The target, a polymerase nucleotidyl transferase domain-containing protein from unclassified Elusimicrobiota (possibly just one domain of it): MSKKEILKTKQIIQKLFLSKNLRLDNIVIYGSSIKKLQNPDSDIDIMVISKDLRNKDIFEKIQLTRGIHRELVRQIKKPIDILYYSDKEWNNNSSLIVNIAKNEGFSLLK

The starting binder, a nanobody: EVQLVESGGGLVQTGDSLRLSCAASGSISSLTSAAWFRQAPGKQRELVARVDSEGETSYADFAKVRFTISRDTAKQTVYLQMSSLRPEDTAVYYCAVSSNNRVYWGQGTQVTVSS

Backbone model:
């Protein structure tokens, strides 16, 4: 990802979370978009962390975050894979994908 | 490998009731939760109701009094009972299920409520 794409991704997610009255705790970019110089067709992998997703199942998260993926694809013009976690799920999750994002990911908010 | 087929939609009048069914087929070894969404013309798809793996439900504000989600785990079927239907309930209704952290969507069934 270029510096311009990173900034735009951050701005879009921040704006849409604000408009939805959702708190945004972190945005983490991970996977091949960070480590490898590039396949230009590589997906952009994003994990978004929000305490307002506590105790929400996958369908409730889909409803709360609707429109974000579409707007990102529209502006960035690359395939985007985006996952949504609460702060508690992020802190307590031992899954492979969360561990990759924790260990190798790049935070856009810190 | 999981297919969902919605049924029960149709043309009804204001005040009518309608029961939507969603039958899951294929290999479903760990159905976690299910939901109904709807999409009216010119609007984004919106959550109507959901039920989790423990049987806990929640509803959109417009649905809390008038709609009931249920499921029959033995038949792998999810239902939406709709009552006191209004013209603003006109939409395509989509069933969704979660299995192994993956979401599957049905093709949708049209509900049209005339005034």
């Amino acid at each position: 990802m270029s510096k311009k794409e990173i900034l735009k991704t951050k701005q879009i997610i921040q704006k849409l979370f604000l408009s939805k009255n959702l708190r945004l705790d972190n945005i983490v970019i991970y996977g091949s978009s960070i480590k490898k110089l590039q396949n230009p067709d590589s997906d952009i992998d994003i994990m978004v962390i929000s305490k307002d997703l506590r105790n929400k199942d996958i369908f409730e998260k889909i409803q709360l975050t609707r429109g974000i993926h579409r707007e990102l694809v529209r502006q960035i013009k690359k395939p985007i894979d985006i996952l949504y976690y609460s702060d508690k799920e992020w802190n307590n999750n031992s899954s492979l994908i969360v561990n990759i994002a924790k260990n190798e990911g790049f935070s856009l908010l810190k | 490998e999981v297919q969902l087929v919605e049924s029960g939609g149709g043309l009804v009048q204001t005040g009518d009731s309608l029961r939507l069914s969603c039958a899951a087929s294929g290999s479903i070894s760990s159905l976690t939760s299910a939901a109904w969404f709807r999409q009216a013309p010119g609007k984004q798809r919106e959550l109507v109701a959901r039920v989790d793996s423990e049987g806990e439900t929640s509803y959109a504000d417009f649905a809390k009094v008038r709609f009931t989600i249920s499921r029959d785990t033995a038949k792998q079927t999810v239902y939406l009972q709709m009552s006191s239907l209004r013209p603003e309930d006109t939409a395509v209704y989509y069933c969704a299920v979660s299995s192994n952290n993956r979401v599957y969507w049905g093709q949708g069934t049209q509900v049209t409520v005339s005034s």

The site centred on a helical stretch of the target, where hydrophobic Ile58, Phe59 and Ile62 lay among polar Asp57, Glu60, Lys61 and Gln63. Arg66 lay just beyond, and nearby strands carried Asp81, Leu83, Tyr84 and Tyr85. Residues are numbered sequentially along each chain, not by an antibody scheme. All structures and binding outcomes here were predicted by computer, and none was measured.

At the start, the binder surrounded the target's Phe59 with Ser33 and Ala35 of CDR1, Phe37 and Leu47 of the framework, and Ala96, Ser98 and Val103 of CDR3. Its Arg50 formed salt bridges with the target's Asp57 and Glu60, while Gln44 and the Leu47 backbone hydrogen-bonded to the target's Arg66 and Gln63, respectively. This was the first working design.

The first design changed alanine 34 to aspartate in CDR1 and serine 58 to aspartate in CDR2. The old residues had only grazed the target's Phe59 and Glu60, respectively. It underperformed badly in silico, with no reliable binding pose. Position 34 usually points into a nanobody's core, where charge is costly, and Asp58 may have repelled Glu60. Either could have been responsible.

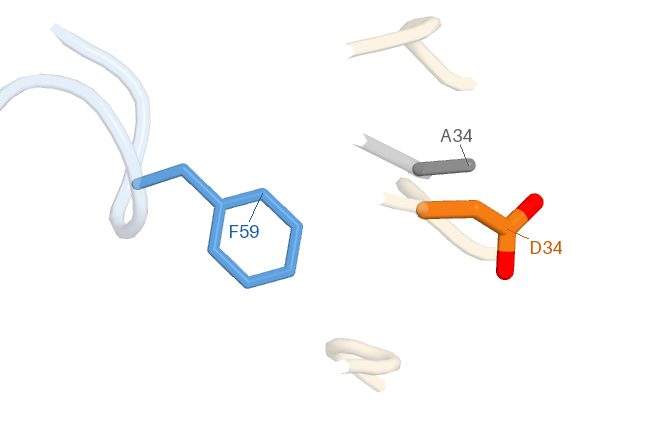
Alanine 34 to aspartate near the target's Phe59, with the old side chain gray, the new one orange and the target blue. In every panel, a dashed line is a polar contact in that particular model; only those that persist from model to model count as bonds in the text.

Next came alanine 96 to aspartate and serine 98 to arginine, both at CDR3 positions that had rested against the target's Phe59. The pair fell far short of the working design in silico, and the complex could not be modelled with confidence. Charged groups give up favorable contact with water when buried, and a phenyl ring probably offered too little in return.

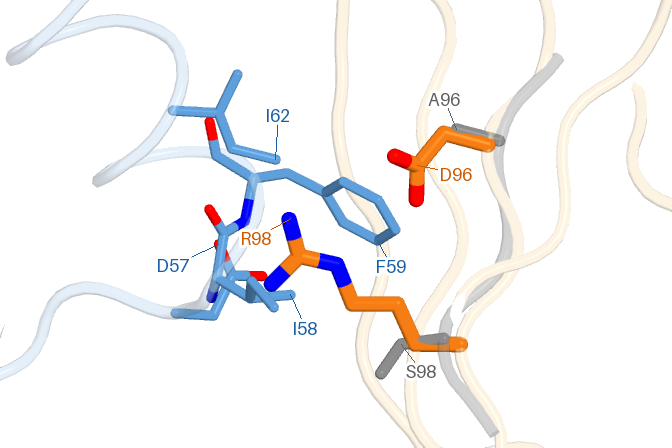
Alanine 96 to aspartate and serine 98 to arginine, overlaid on the earlier pose with the target's Asp57, Ile58, Phe59 and Ile62.

Another design combined serine 33 to alanine with serine 58 to phenylalanine. Ser33 had lain against the target's Phe59, and Ser58 had brushed Glu60. In silico it underperformed by a wide margin and yielded no trustworthy pose. The loss of a hydroxyl at 33 or the arrival of a bulky ring at 58 could each account for that.

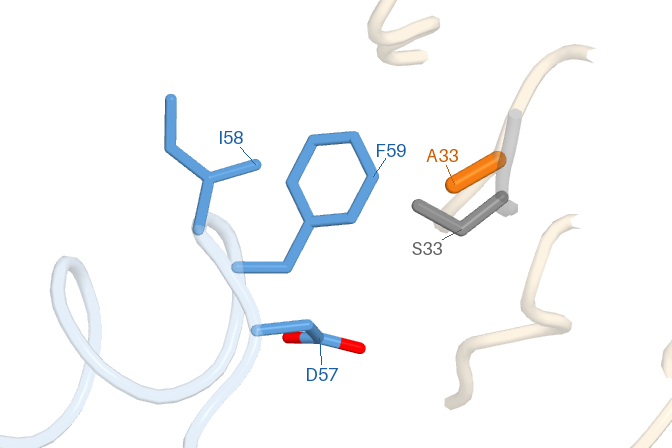
Serine 33 to alanine, with the target's Asp57, Ile58 and Phe59.

In CDR3, alanine 96 to asparagine was paired with valine 97 to leucine. Ala96 had pressed on the target's Phe59, which Val97 hardly reached. The result was a large underperformance in silico, again without a dependable pose. A larger, polar amide may have fitted poorly beside the ring, although the leucine could also have disturbed the base of the loop.

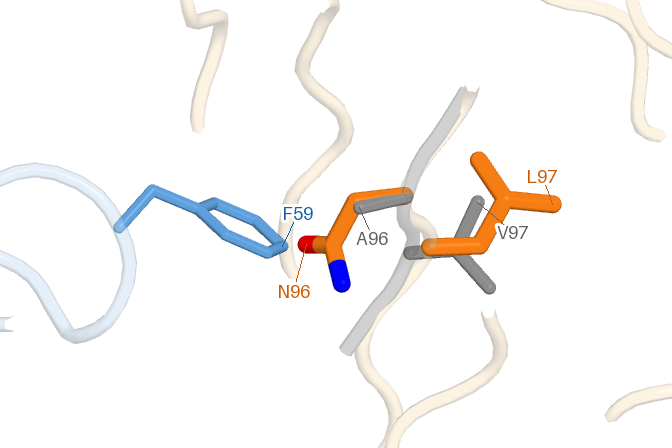
Alanine 96 to asparagine and valine 97 to leucine, overlaid on the earlier pose with the target's Phe59.

Leucine 31 to isoleucine altered a CDR1 residue that had no lasting contact with the target. This design matched the working design in silico and was not kept. Ile31 stayed clear of the target too, so the exchange of similar side chains probably mattered little.

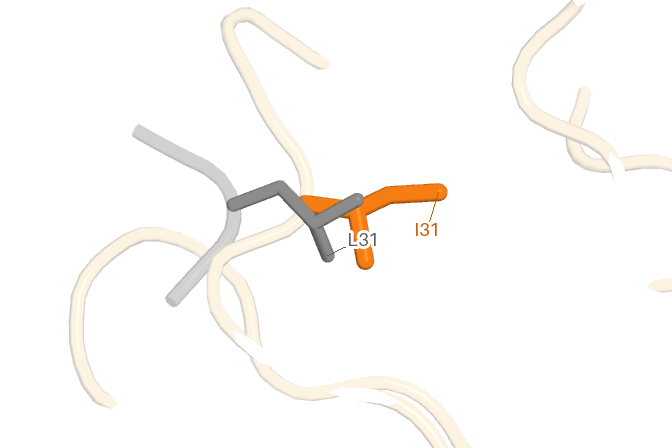
Leucine 31 to isoleucine, with no target residue close enough to draw.

Alanine 34 to methionine was then combined with valine 103 to proline. Ala34 had skimmed the target's Phe59, while Val103 had leaned on Ile58 and Phe59. The design outperformed the starting binder in silico and became the working design, carrying both substitutions forward. Met34 still only skimmed Phe59, but Pro103 sat against Ile58 and Ile62, and the binder's Ser33 gained a hydrogen bond to the target's Asp57. Proline may have stiffened CDR3 while offering a compact nonpolar surface, and methionine may have filled the binder's core. Their contributions were not separated.

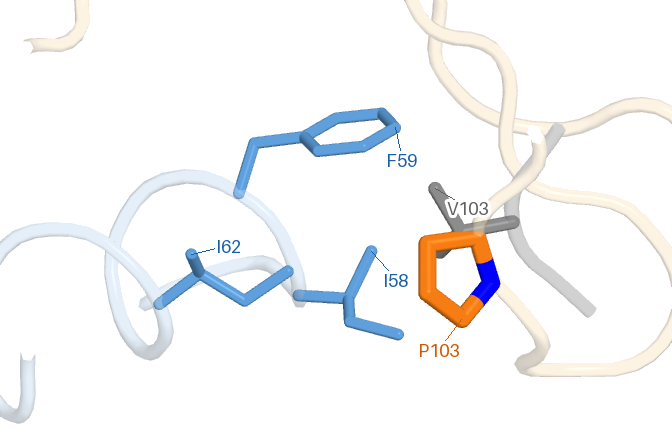
Valine 103 to proline, with the target's Ile58, Phe59 and Ile62.

Alanine 96 to leucine, made alone, enlarged a side chain that touched the target's Phe59. It underperformed the working design in silico. Leu96 reached Ile62 as well as Phe59, but the binder shifted. Its Asn101 gained hydrogen bonds to the target's Lys61 and Tyr84 backbone, while Ser33 lost its bond to Asp57, and Leu47 lost its hold on Phe59 and its backbone bond to Gln63. Even a hydrophobic residue was apparently too large here.

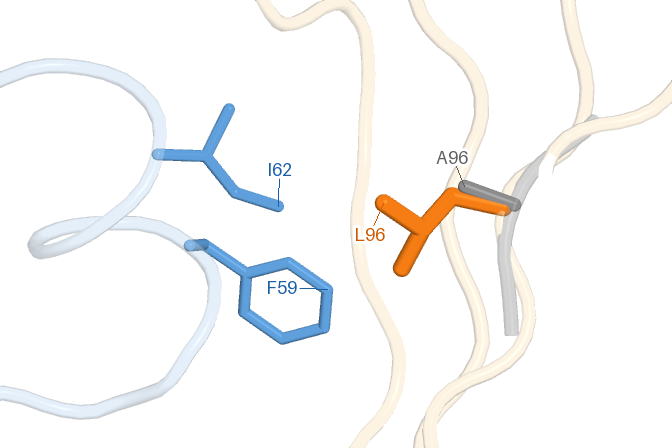
Alanine 96 to leucine, with the old binder overlaid on the new pose beside the target's Phe59 and Ile62.

The following design changed glutamate 56 to threonine and serine 98 to glycine. Glu56, in CDR2, had made no persistent target contact, and Ser98 had rested on the target's Phe59. It outperformed the working design in silico and replaced it, so both substitutions stayed. Thr56 remained out of contact, and Gly98 only brushed Ile58 and Phe59. The binder's Asn101, however, now hydrogen-bonded to the target's Lys61 and Tyr84 backbone and lay against Tyr85. Leu47 came away from Phe59, and a hydrogen bond from the binder's Ser58 to Glu60 was lost. Glycine may have let CDR3 settle toward the strands, though removing a negative charge at 56 could also have helped.

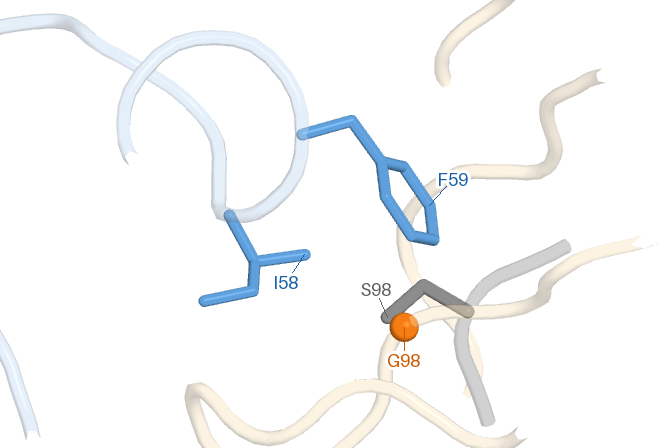
Serine 98 to glycine, with the target's Ile58 and Phe59.

Alanine 96 to tyrosine and valine 97 to arginine revisited the residue lying against the target's Phe59 and its neighbor, which scarcely met that ring. In silico the design underperformed severely, and no convincing pose emerged. Tyrosine probably crowded a space that had not suited leucine, with Arg97 a possible further burden.

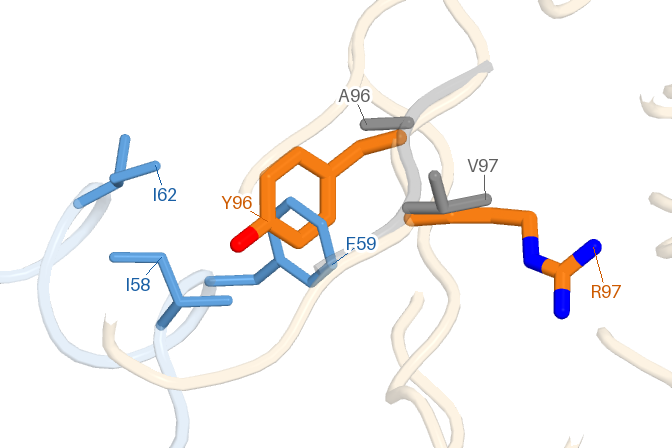
Alanine 96 to tyrosine and valine 97 to arginine, overlaid on the earlier pose with the target's Ile58, Phe59 and Ile62.

Alanine 35 to tyrosine replaced another small residue in contact with the target's Phe59. This single substitution underperformed in silico. Tyr35 hydrogen-bonded to Asp57 and lay against both Asp57 and Phe59, but the binder moved. Its Ser99 and Asn100 found new hydrogen bonds, whereas Ser33 lost Asp57 and Phe59, and Phe37 parted from Ile62. The added bulk seems to have displaced a fit worth more than the new bonds.

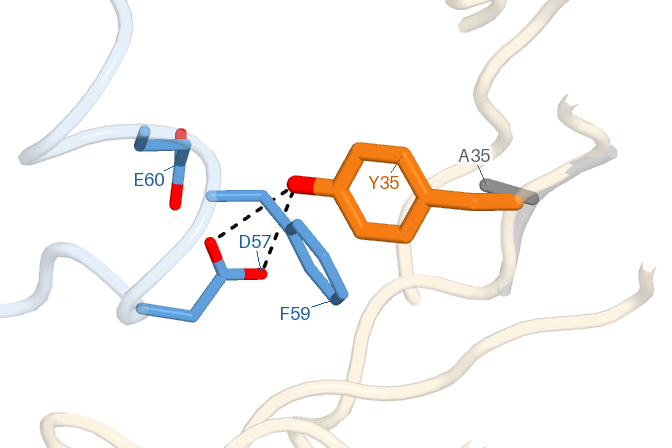
Alanine 35 to tyrosine, with the old binder overlaid on the new pose beside the target's Asp57, Phe59 and Glu60.

Asparagine 101 to threonine changed the CDR3 residue that bonded to the target's Lys61 and Tyr84 backbone and rested on Tyr85. The working design outperformed this variant in silico. Thr101 made only glancing contact with Ile58 and Leu83, and the binder's Arg102 came off Leu83, although Pro103 gained contact with Phe59. Asparagine's amide can donate and accept hydrogen bonds at its tip, and the shorter, branched threonine probably could not reach the same partners.

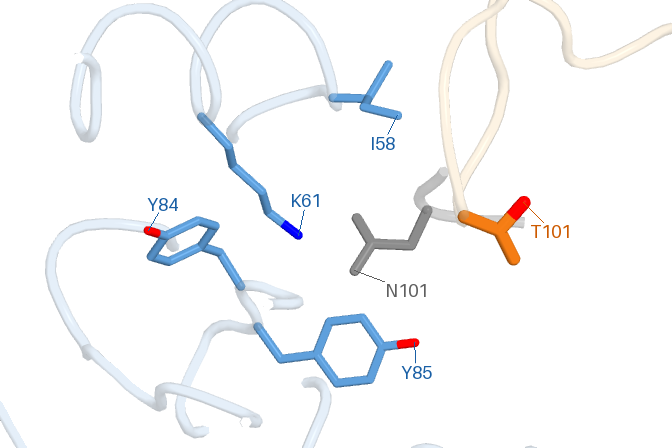
Asparagine 101 to threonine, with the target's Ile58, Lys61, Tyr84 and Tyr85.

Arginine 50 to tyrosine was made together with arginine 102 to phenylalanine. Arg50 had formed salt bridges with the target's Asp57 and Glu60, and Arg102 had paired with Asp81 while lying across Leu83. The design underperformed heavily in silico and had no credible pose. Neutral rings cannot form salt bridges, so lost charge pairing was the likely cause, but the share of each arginine remained unknown.

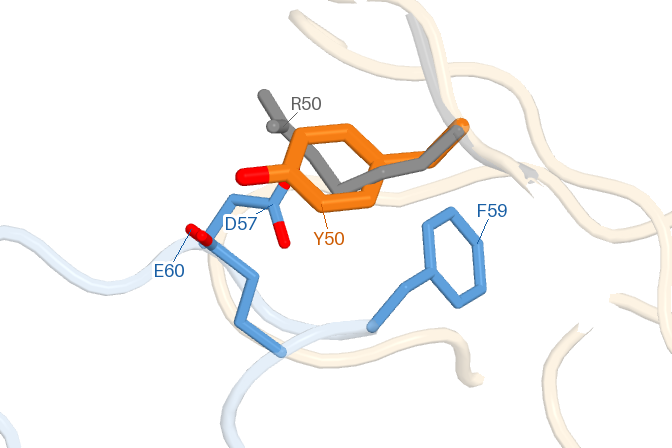
Arginine 50 to tyrosine, overlaid on the earlier pose with the target's Asp57, Phe59 and Glu60.

A further design joined alanine 96 to tryptophan with proline 103 to glutamate. Ala96 had touched the target's Phe59, and Pro103 had covered Ile58 and Ile62. A large underperformance in silico followed. Trp96 contacted Phe59 and Ile62, and Glu103 met Ile62 and formed a salt bridge with Arg66, but the pose changed. The binder's Ser33 lost its bond to Asp57, Ala35 left Phe59 and Phe37 left Ile62. Tryptophan may have wedged the surfaces apart, and glutamate was probably a poor cover for the isoleucines.

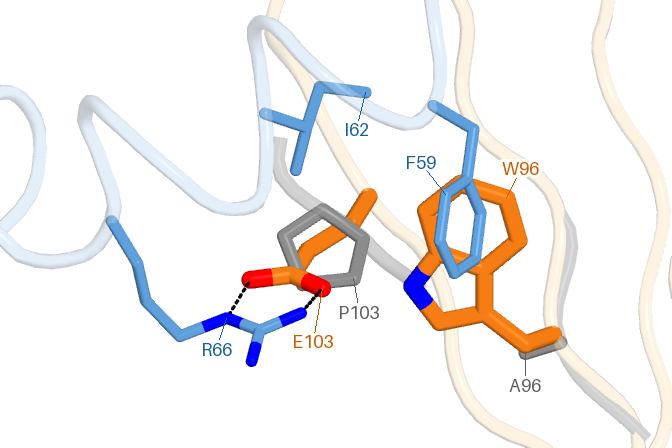
Alanine 96 to tryptophan and proline 103 to glutamate, with the old binder overlaid on the new pose beside the target's Phe59, Ile62 and Arg66.

Asparagine 101 to alanine came with proline 103 to isoleucine. Asn101 had engaged the target's Lys61, Tyr84 and Tyr85, and Pro103 its Ile58 and Ile62. Together they underperformed in silico. Ile103 kept both isoleucine contacts and added Phe59, but Ala101 held no stable contact, and the binder's Arg102 lost Asp81 and Leu83. New hydrogen bonds from Asn100 to the target's Lys61 and Glu89 apparently did not compensate. As with threonine, removing the amide may have loosened CDR3 from the strands, though losing proline could have contributed.

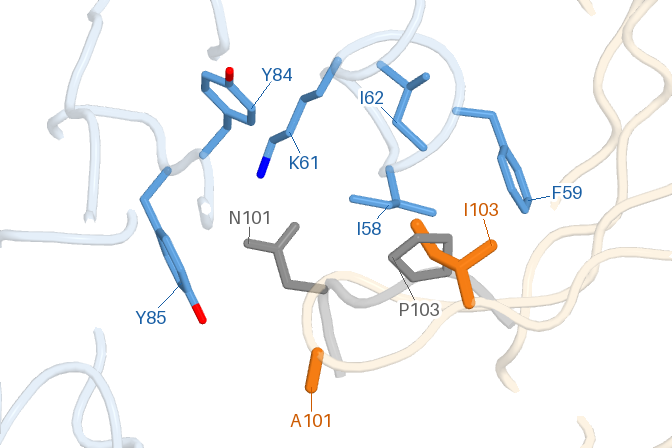
Asparagine 101 to alanine and proline 103 to isoleucine, with the target's Ile58, Phe59, Lys61, Ile62, Tyr84 and Tyr85.

Proline 103 to isoleucine was also tried with serine 33 to threonine. Pro103 had sat on the target's Ile58 and Ile62, while Ser33 had bonded to Asp57 and touched Phe59. This pair greatly underperformed in silico, leaving the pose uncertain. Ile103 had allowed a pose in the previous design, so suspicion fell on threonine's extra methyl group beside Phe59, but that substitution was not tested alone.

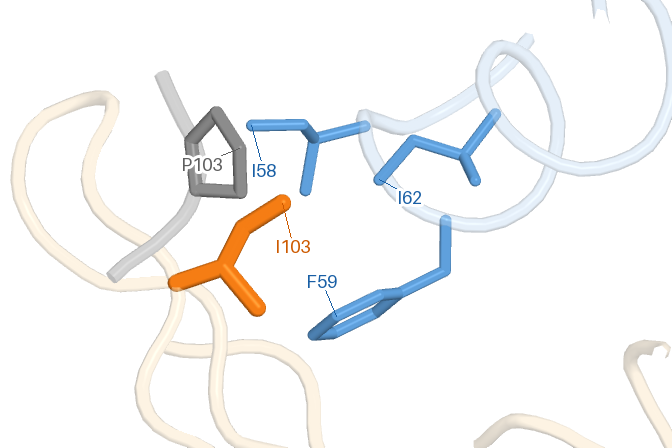
Proline 103 to isoleucine, with the target's Ile58, Phe59 and Ile62.

Serine 99 to lysine changed a CDR3 residue with no consistent target contact. It outperformed the working design in silico and was carried forward. Lys99 made no consistent contact either, so the contacts did not explain the gain. An effect on loop shape or a longer-range attraction to acidic target residues was possible.

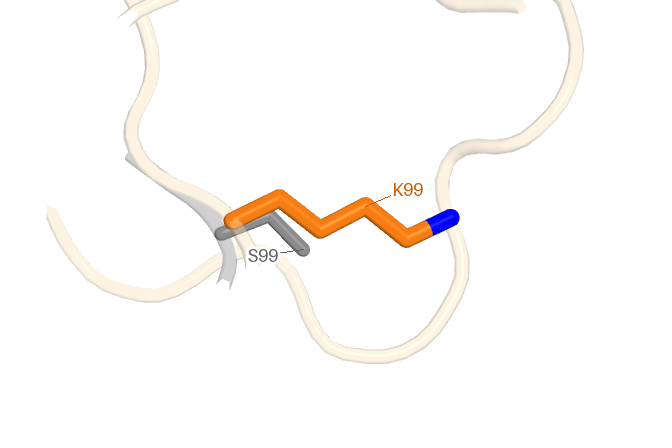
Serine 99 to lysine, with no target residue near enough to draw.

Threonine 32 to glycine removed a CDR1 side chain that did not regularly meet the target. In silico the design performed about level with the working design, which was retained. Gly32 also stayed out of contact, suggesting that the side chain had contributed little.

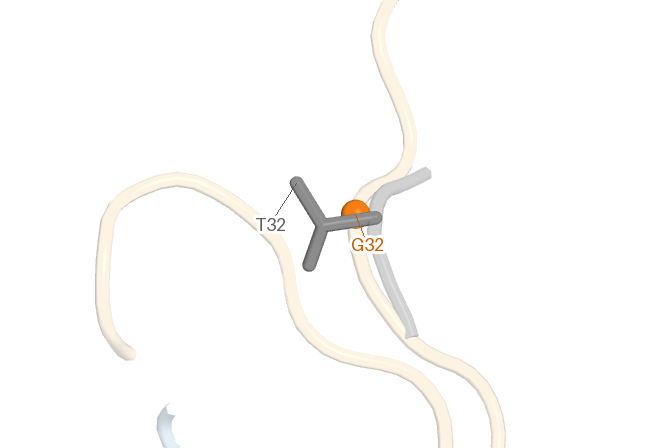
Threonine 32 to glycine, with no target residue within drawing range.

Serine 30 to glycine in CDR1 and threonine 57 to glycine in CDR2 likewise changed residues without sustained target contacts. The pair neither outperformed nor underperformed appreciably in silico and was not adopted. Neither glycine engaged the target, and any added flexibility seemed to be tolerated.

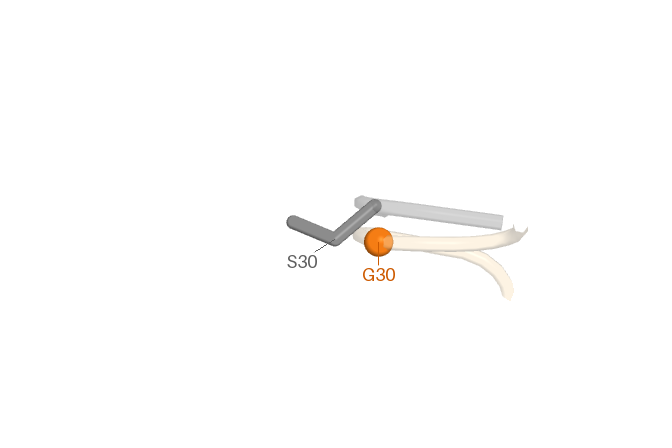
Serine 30 to glycine, with no target residue close enough to show.

The best design overall carried alanine 34 to methionine, glutamate 56 to threonine, serine 98 to glycine, serine 99 to lysine and valine 103 to proline. It far outperformed the starting binder in silico, and its interface was predicted with confidence.

Its sequence: EVQLVESGGGLVQTGDSLRLSCAASGSISSLTSMAWFRQAPGKQRELVARVDSEGTTSYADFAKVRFTISRDTAKQTVYLQMSSLRPEDTAVYYCAVGKNNRPYWGQGTQVTVSS

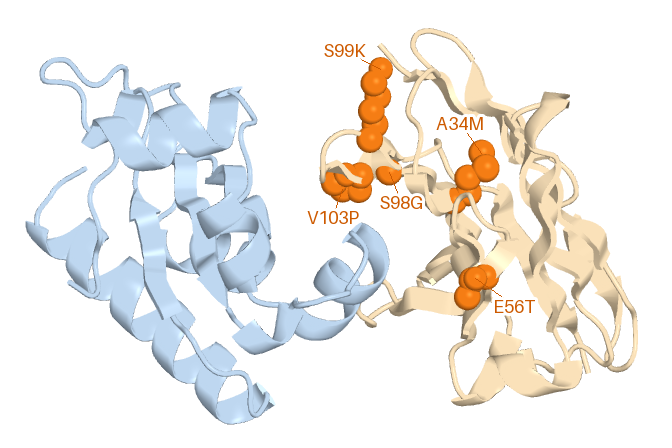
The final complex, with the target pale blue, the binder pale orange and the side chains that differ from the start as orange spheres.

For this target, the predictions favored a close fit around Phe59 built from small binder residues, namely Ser33, Ala35 and Ala96, with Ser33 also bonding to the target's Asp57. The binder's Phe37 and Pro103 completed the nonpolar cover over Ile58, Phe59 and Ile62. Gly98 and Met34 belonged to the favored combination, though neither was tested alone, and Lys99 helped for no visible reason.

Around that centre, the predictions favored matched polar partners: the binder's Arg50 at the target's Asp57 and Glu60, Arg102 at Asp81 and Leu83, and the Asn101 amide at Lys61, the Tyr84 backbone and Tyr85. In the final model, framework residues Gln44, Glu46 and Leu47 also held the target's Gly67 backbone, Arg66 and Gln63, respectively, although these positions were never varied. The predictions argued against bulk at 35 or 96, charge close to Phe59, replacing Ser33 or Asn101, and giving up both arginines. A larger side chain often made new contacts of its own, but these did not improve predicted binding when the rest of the binder had to move to make room.